A phenylalanine stands out from a helical stretch of the target, a DUF3284 domain-containing protein from Jeotgalibacillus, with leucine, methionine and isoleucine side chains nearby. A 64-residue minibinder meets this site mainly through its second and third helices. Every structure and binding outcome here is a model's prediction, not an experimental measurement.

Target sequence: MGALNQTMVIERPIETVFNETIQMEKSPEIMDQVISVKKLTEGPIGEGTRYEEVRDLGGRKVQSELVVTEFEENQSYAVTSEQNGVKIKFRYTFREEGQNSTFVTFDGTITTEGFARSLFKGMIVRMISKEELFHLQKLKKYIESRTEDTHDENND

Starting binder, which serves as the first lead: MSERDKQLLELARHAVERARASGSGSSEEKARRMYPVFSYVMDNTDDPKTLRALLHIIFEFLSN

The predicted pose of the binder on its target:
């Protein structure tokens, strides 16, 4: 199962899906292992935005920094972390399927430098894949449960 | 997280500390020695939280 390569149709307009996806501070409501995400930079979310993420790992809190490395409104969004020659990038793409449907891709890329890090690349991919299994399904459920379907007969 | 999983993570942490304290060997040699330890932990749990904790232990190992 290619958990680091997922696709999903979210039954909401692309602006809704994109704007919800980039709200990293909401991650604790989506992913059980995330305790908090706090935006470190001021201003609107965009390329260069940084976040502090805290995860619960067996009773131990682990802190990481995430950087937005790609931001194209309603088209793509990527966050990257890098430690000691291991870079992990999660990239989303968005495409309209219809007026109230968005096709979303989620791609994880792991880049390693040197023999020692490359030796562990397969393990790193396996561990992250298990953690991110069903990521887009959870995102879909979150977005669809908290936003209104704008195609509900716009007769208001 | 189970007590067994906590013990597995402590195994990995202690092995990393021993590898750091030894100071001997290239990073390649150290990585080859640590691979079976990390592989053992990975093969003995399916808990995503335990696997993520192992990932951070690996990152700590690589940070030296």
């Amino acid at each position: 199962m290619g958990a680091l390569n997922q696709t999903m149709v979210i039954e909401r307009p692309i602006e809704t899906v994109f704007n919800e996806t980039i709200q990293m501070e909401k991650s604790p409501e989506i992913m059980d292992q995330v305790i908090s995400v706090k935006k470190l930079t001021e201003g609107p979310i965009g390329e260069g935005t940084r976040y502090e993420e805290v995860r619960d790992l067996g009773g131990r809190k682990v802190q990481s920094e995430l950087v937005v490395t790609e931001f194209e409104e309603n088209q793509s969004y990527a966050v990257t972390s890098e430690q000691n020659g291991v870079k992990i990038k999660f990239r989303y793409t968005f495409r309209e399927e219809g007026q109230n449907s968005t096709f979303v891709t989620f791609d994880g890329t792991i880049t390693t430098e040197g023999f020692a890090r490359s030796l562990f690349k397969g393990m790193i991919v396996r561990m992250i894949s298990k953690e991110e299994l069903f990521h887009l399904q959870k995102l879909k459920k979150y977005i669809e449960s908290r936003t209104e379907d704008t195609h509900d007969e716009n007769n208001d | 997280m189970s007590e067994r999983d906590k013990q597995l993570l402590e195994l990995a942490r202690h092995a990393v500390e021993r590898a750091r304290a030894s100071g001997s060997g290239s990073s390649e040699e150290k990585a080859r020695r640590m691979y079976p330890v990390f592989s053992y932990v990975m093969d003995n749990t399916d808990d995503p939280k335990t696997l993520r904790a192992l990932l951070h232990i690996i990152f700590e190992f690589l940070s030296n």

## Step 1: positions 31 and 35

What does A31->G + Y35->E do to the binder? The modelled interaction gets weaker. In the starting design, A31 rests against target A116 and F120, while Y35 covers target L119, F120 and M123. The variant has no reliable pose. Removing a methyl group and trading a ring for a charge probably both suit this greasy patch poorly, but their effects cannot be separated.

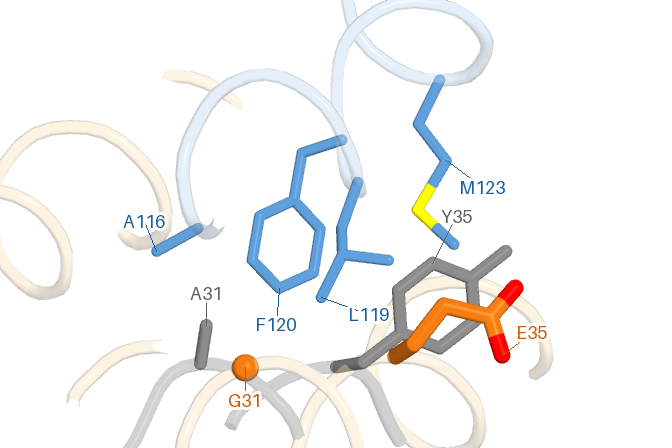
A31->G + Y35->E beside target A116, L119, F120 and M123, with old side chains in gray, new ones in orange and target residues in blue. Only one of the repeated predictions is pictured each time, with dashes for its possible hydrogen bonds; the text goes by what most predictions agree on, which may be fewer bonds.

## Step 2: positions 31 and 61

How does A31->G + F61->H fare? Predicted affinity falls sharply. Both original side chains touch target F120, and without them the binder cannot be placed with confidence. Histidine is more polar than phenylalanine, and glycine can loosen a helix. Glycine appears in both variants so far, but never alone, so its share is unknown.

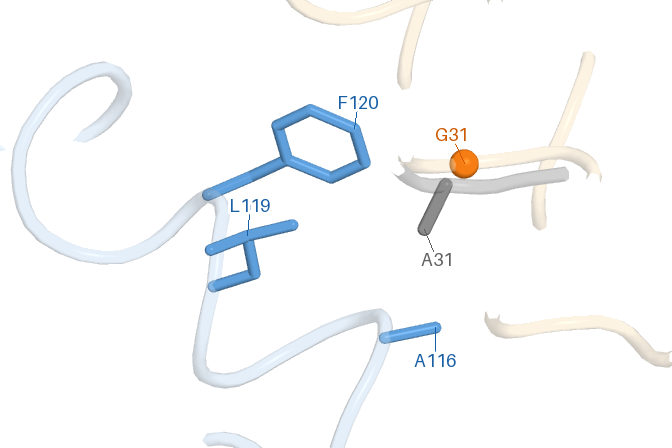
A31->G near target A116, L119 and F120, with the variant laid onto the earlier pose.

## Step 3: position 58

What follows from I58->K? Computed binding drops steeply. Binder I58, on helix 3, lies against target F120, and the lysine variant yields no dependable pose. A likely reason is the cost of bringing a charge into a nonpolar contact where it has little access to water.

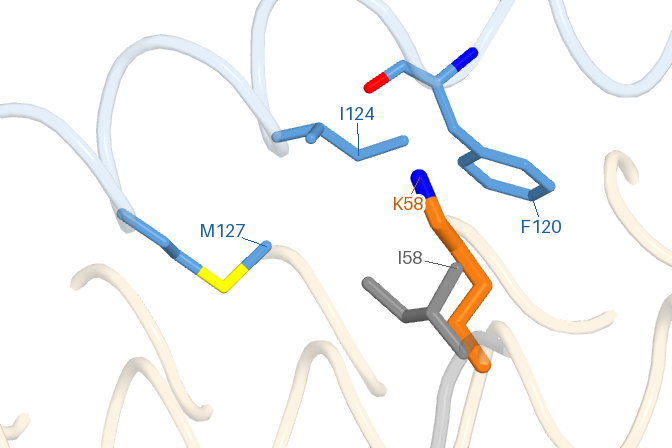
I58->K near target F120, I124 and M127, with the variant superimposed on the earlier pose.

## Step 4: positions 28 and 38

What is the effect of E28->V + F38->I? The modelled interaction gets much weaker. On helix 2, binder E28 touches target F115, and F38 meets target F120 and M123. The variant's placement is uncertain. Both new residues branch close to the backbone, which helices tend to disfavor, and isoleucine lacks the ring's reach. Either change could be responsible.

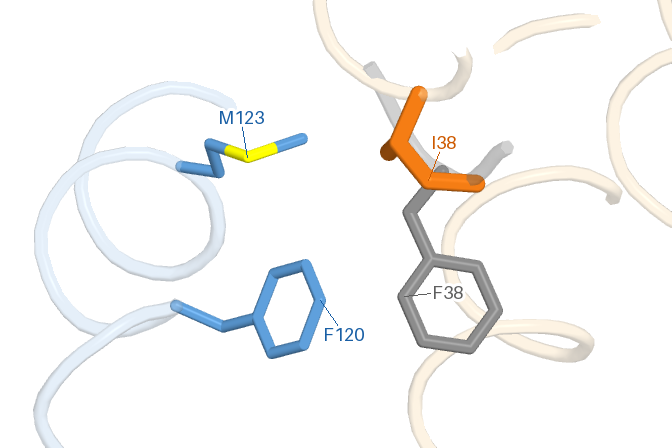
F38->I beside target F120 and M123.

## Step 5: positions 49 and 52

Where does K49->L + R52->L leave the design? Predicted affinity is about the same, and the current lead stays. Binder K49 only grazes target D56, L57 and G58, whereas L49 touches target Q33. Binder R52 has a salt bridge to target E131 but sits near the like charge of target R55. Leucine loses both charge interactions and lies against target R55, L57 and E131, so gains and losses may cancel.

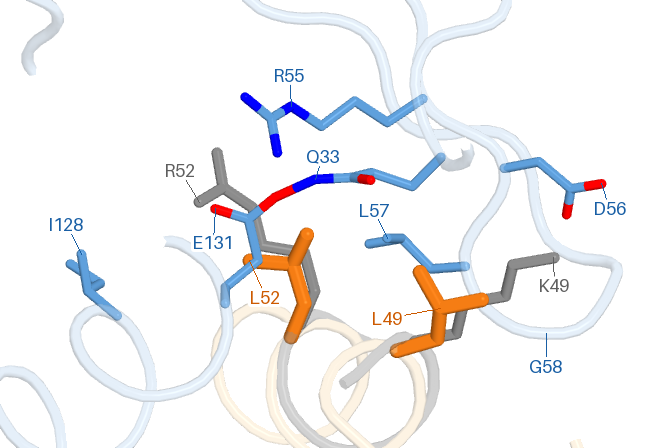
K49->L + R52->L among target Q33, R55, L57, G58 and E131.

## Step 6: position 55

What happens with L55->A? Computed binding goes down. From helix 3, the binder's leucine reaches target I124, M127 and I128, while alanine reaches only M127. Binder F59 picks up a contact with I124, but this apparently does not make up for the lost nonpolar bulk.

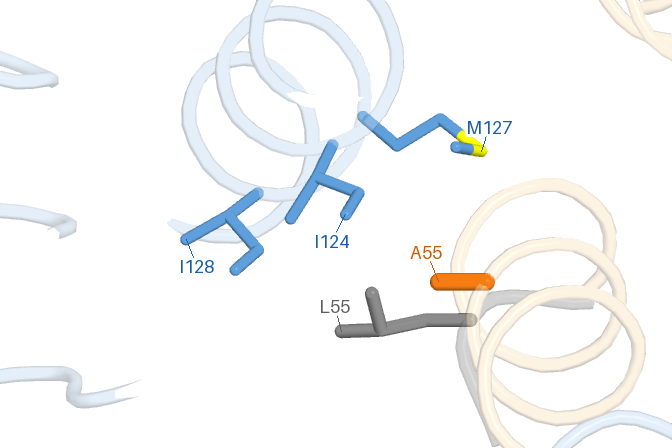
L55->A facing target I124, M127 and I128.

## Step 7: positions 59 and 62

How does the design respond to F59->D + L62->F? Predicted affinity falls a long way. Binder F59 leans on target V86 and makes a backbone hydrogen bond with target N84. Binder L62 touches target R117 and F120, with a backbone hydrogen bond to R117. No convincing pose emerges for the variant. Aspartate may be too polar at 59, or phenylalanine too bulky at 62, or both.

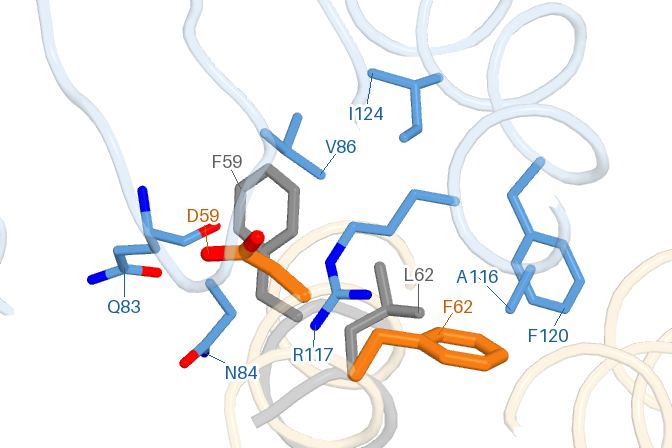
F59->D + L62->F near target N84, V86, R117 and F120, with the variant overlaid on the earlier pose.

## Step 8: position 56

What comes of H56->F? The modelled interaction gets stronger, and this variant becomes the current lead. The binder's histidine touches only target V62, while phenylalanine spreads across target L57, R60 and V62. A nonpolar ring plausibly suits these strand residues, including the carbon stem of the arginine.

Nearby, binder R52 gains contact with target Q33 and no longer sits close to target R55, which may also help. Binder M1 loses touch with target G58, as does binder L55 with target I128.

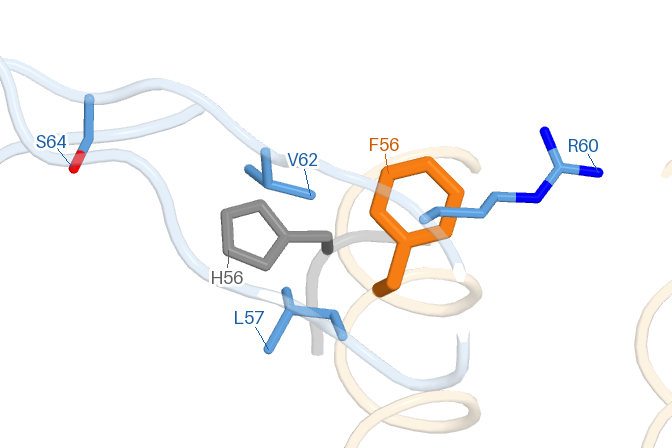
H56->F beside target L57, R60 and V62.

## Step 9: positions 42 and 48

What does M42->L + P48->L bring? Computed binding goes up substantially, and both changes join F56 in the current lead. On helix 2, L42 meets the same target residues as methionine did: M123, R126 and M127. Early in helix 3, P48 only brushes target E131, whereas L48 lies against target K130. Binder R13 also loses its proximity to the like charge of target R60, and binder R52 packs less against target E131.

Leucine may fill the first site with less flexibility and cover the lysine's carbon chain at the second. Neither change is tested alone, so the credit belongs to the pair.

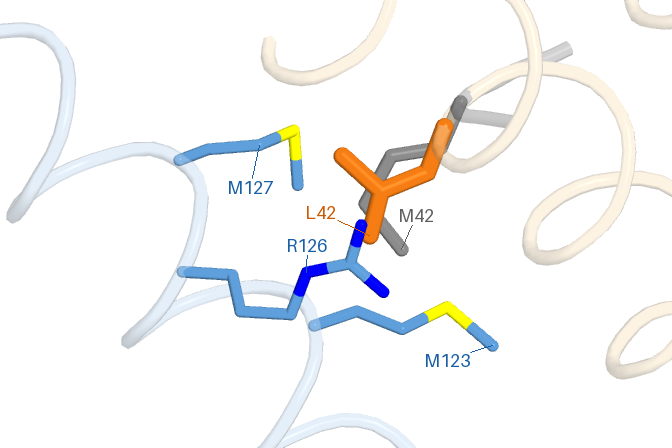
M42->L against target M123, R126 and M127.

## Step 10: position 55

How does L55->Y compare with the current lead? Predicted affinity falls markedly. Binder L55 now touches target I124 and M127. Tyrosine keeps M127 and reaches target L57 and I128, but it loses I124, and binder F56 loses its contact with L57. The larger ring may crowd its neighbor. Together with the alanine result, this suggests a space that fits a medium-sized nonpolar side chain.

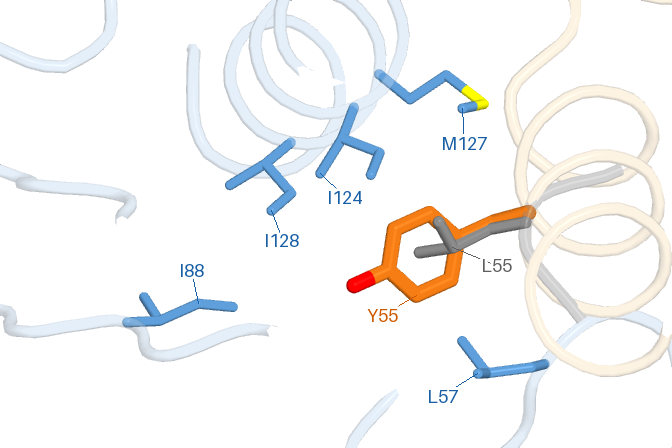
L55->Y among target L57, I124, M127 and I128.

## Step 11: position 49

What does K49->R do? Computed binding is essentially unchanged, and the current lead keeps lysine. Binder K49 skims target G58, and arginine skims target G58 and G59. The charge is preserved and both side chains stay at the rim, which probably leaves little to gain or lose.

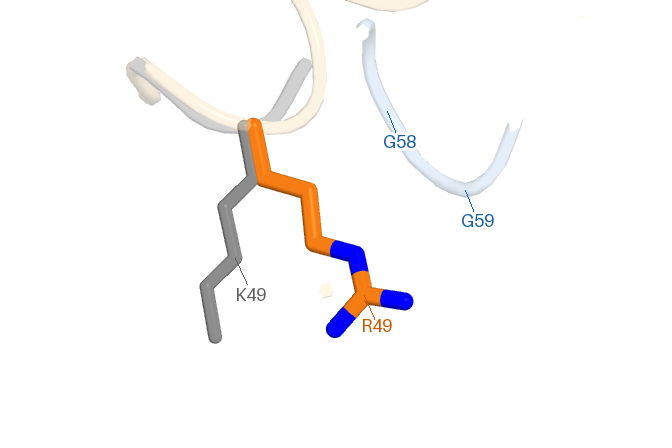
K49->R near target G58 and G59.

## Step 12: position 48

What is the result of L48->D? The modelled interaction gets weaker. Binder L48 rests on target K130, but aspartate holds no lasting contact with the target, even though binder R52 regains its packing against target E131. An acid might seem a natural partner for lysine, yet no salt bridge appears. Nonpolar contact seems more useful here, and nearby E131 may repel the new charge.

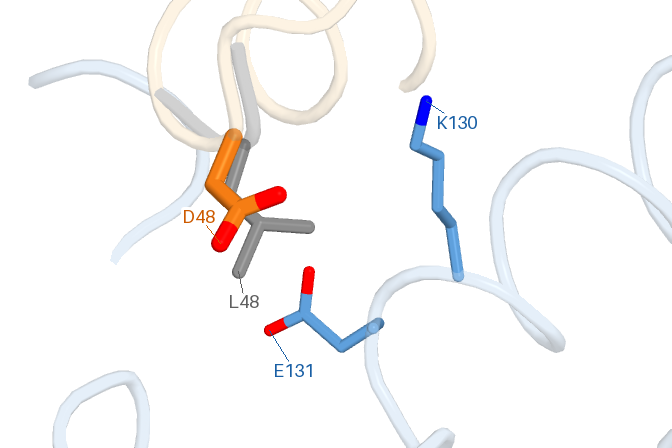
L48->D near target K130 and E131.

## Step 13: positions 38 and 61

How does F38->W + F61->Y turn out? Computed binding goes down by a wide margin. Binder W38 still touches target F120 and M123, as F38 does, but Y61 loses the steady contact that F61 has with F120. Binder R52 again packs against target E131. The added hydroxyl or the larger tryptophan may upset a close fit around F120, though this step cannot tell which.

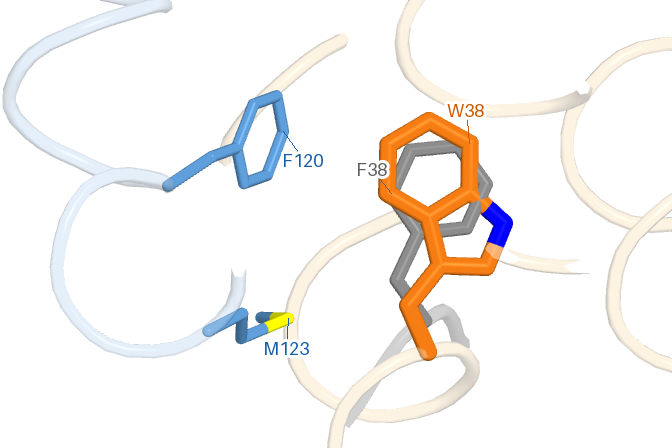
F38->W beside target F120 and M123.

## Step 14: position 43

What follows from D43->N? Predicted affinity holds roughly level, so the current lead retains aspartate. On helix 2, binder D43 forms a salt bridge with target R126, and asparagine replaces it with a hydrogen bond to the same residue. A polar partner appears sufficient, with the charge adding little.

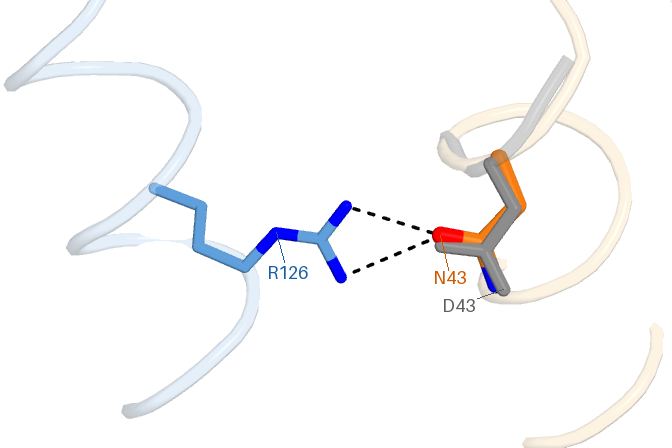
D43->N next to target R126.

## Step 15: position 54

What is the effect of L54->I? The modelled interaction gets far weaker. Both binder side chains touch target M127, so the contacts do not explain the result. Isoleucine branches closer to the backbone and might disturb helix 3 or its packing within the binder.

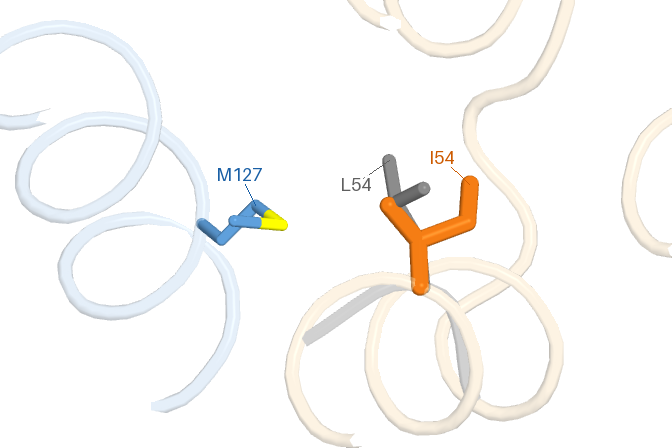
L54->I beside target M127.

## Step 16: position 42

How does L42->Q fare? Computed binding goes down. Binder L42 touches target M123, R126 and M127. Glutamine keeps the first two and adds a hydrogen bond to the backbone of M123, but it loses M127, which binder L51 now contacts. The new bond apparently does not repay the cost of placing a polar amide between methionines.

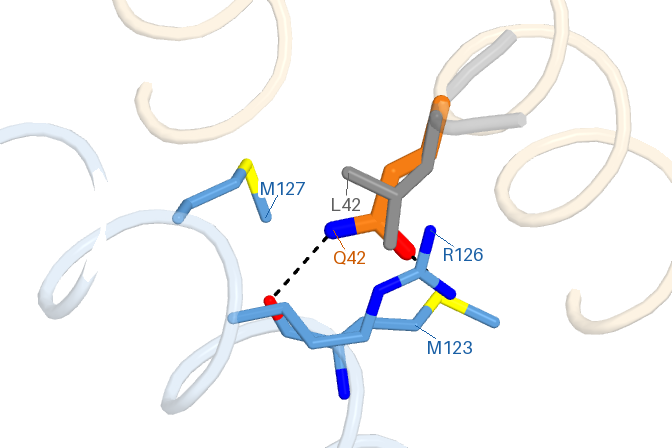
L42->Q among target M123, R126 and M127.

## What this target wants from a binder

The best design is the lead from step 9, carrying M42->L + P48->L + H56->F. Its predicted affinity is far above that of the starting binder, and its interface is modelled with confidence.

Final sequence: MSERDKQLLELARHAVERARASGSGSSEEKARRMYPVFSYVLDNTDDLKTLRALLFIIFEFLSN

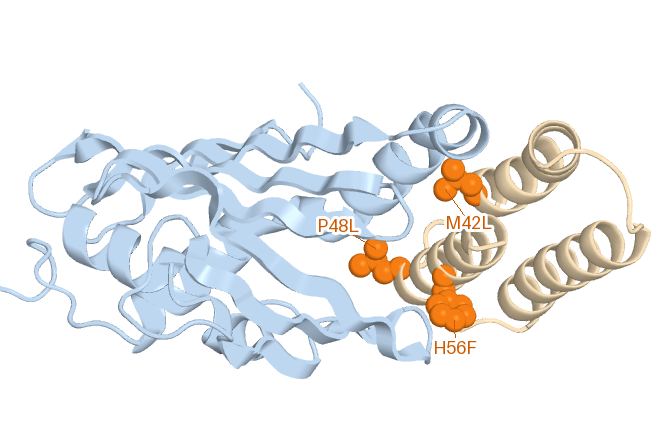
The whole final complex, with the target in pale blue, the binder in pale orange and side chains that differ from the start as orange spheres.

The predictions favor a closely fitted nonpolar face around target F120, supplied by binder A31, Y35, F38, F61 and L62, although these positions are tested only in pairs. They also favor isoleucine over lysine at binder position 58. Around target M127, they favor leucine at binder positions 42, 54 and 55. Binder L48 suits target K130, and binder F56 suits the strand patch of target L57, R60 and V62.

The polar rim looks more forgiving: binder position 43 accepts aspartate or asparagine, 49 accepts lysine or arginine, and 49 and 52 tolerate leucines together. The predictions argue against charges or polar groups on the nonpolar face, against either alanine or tyrosine at 55, and against assuming that a near match, such as isoleucine for leucine at 54, will fit equally well.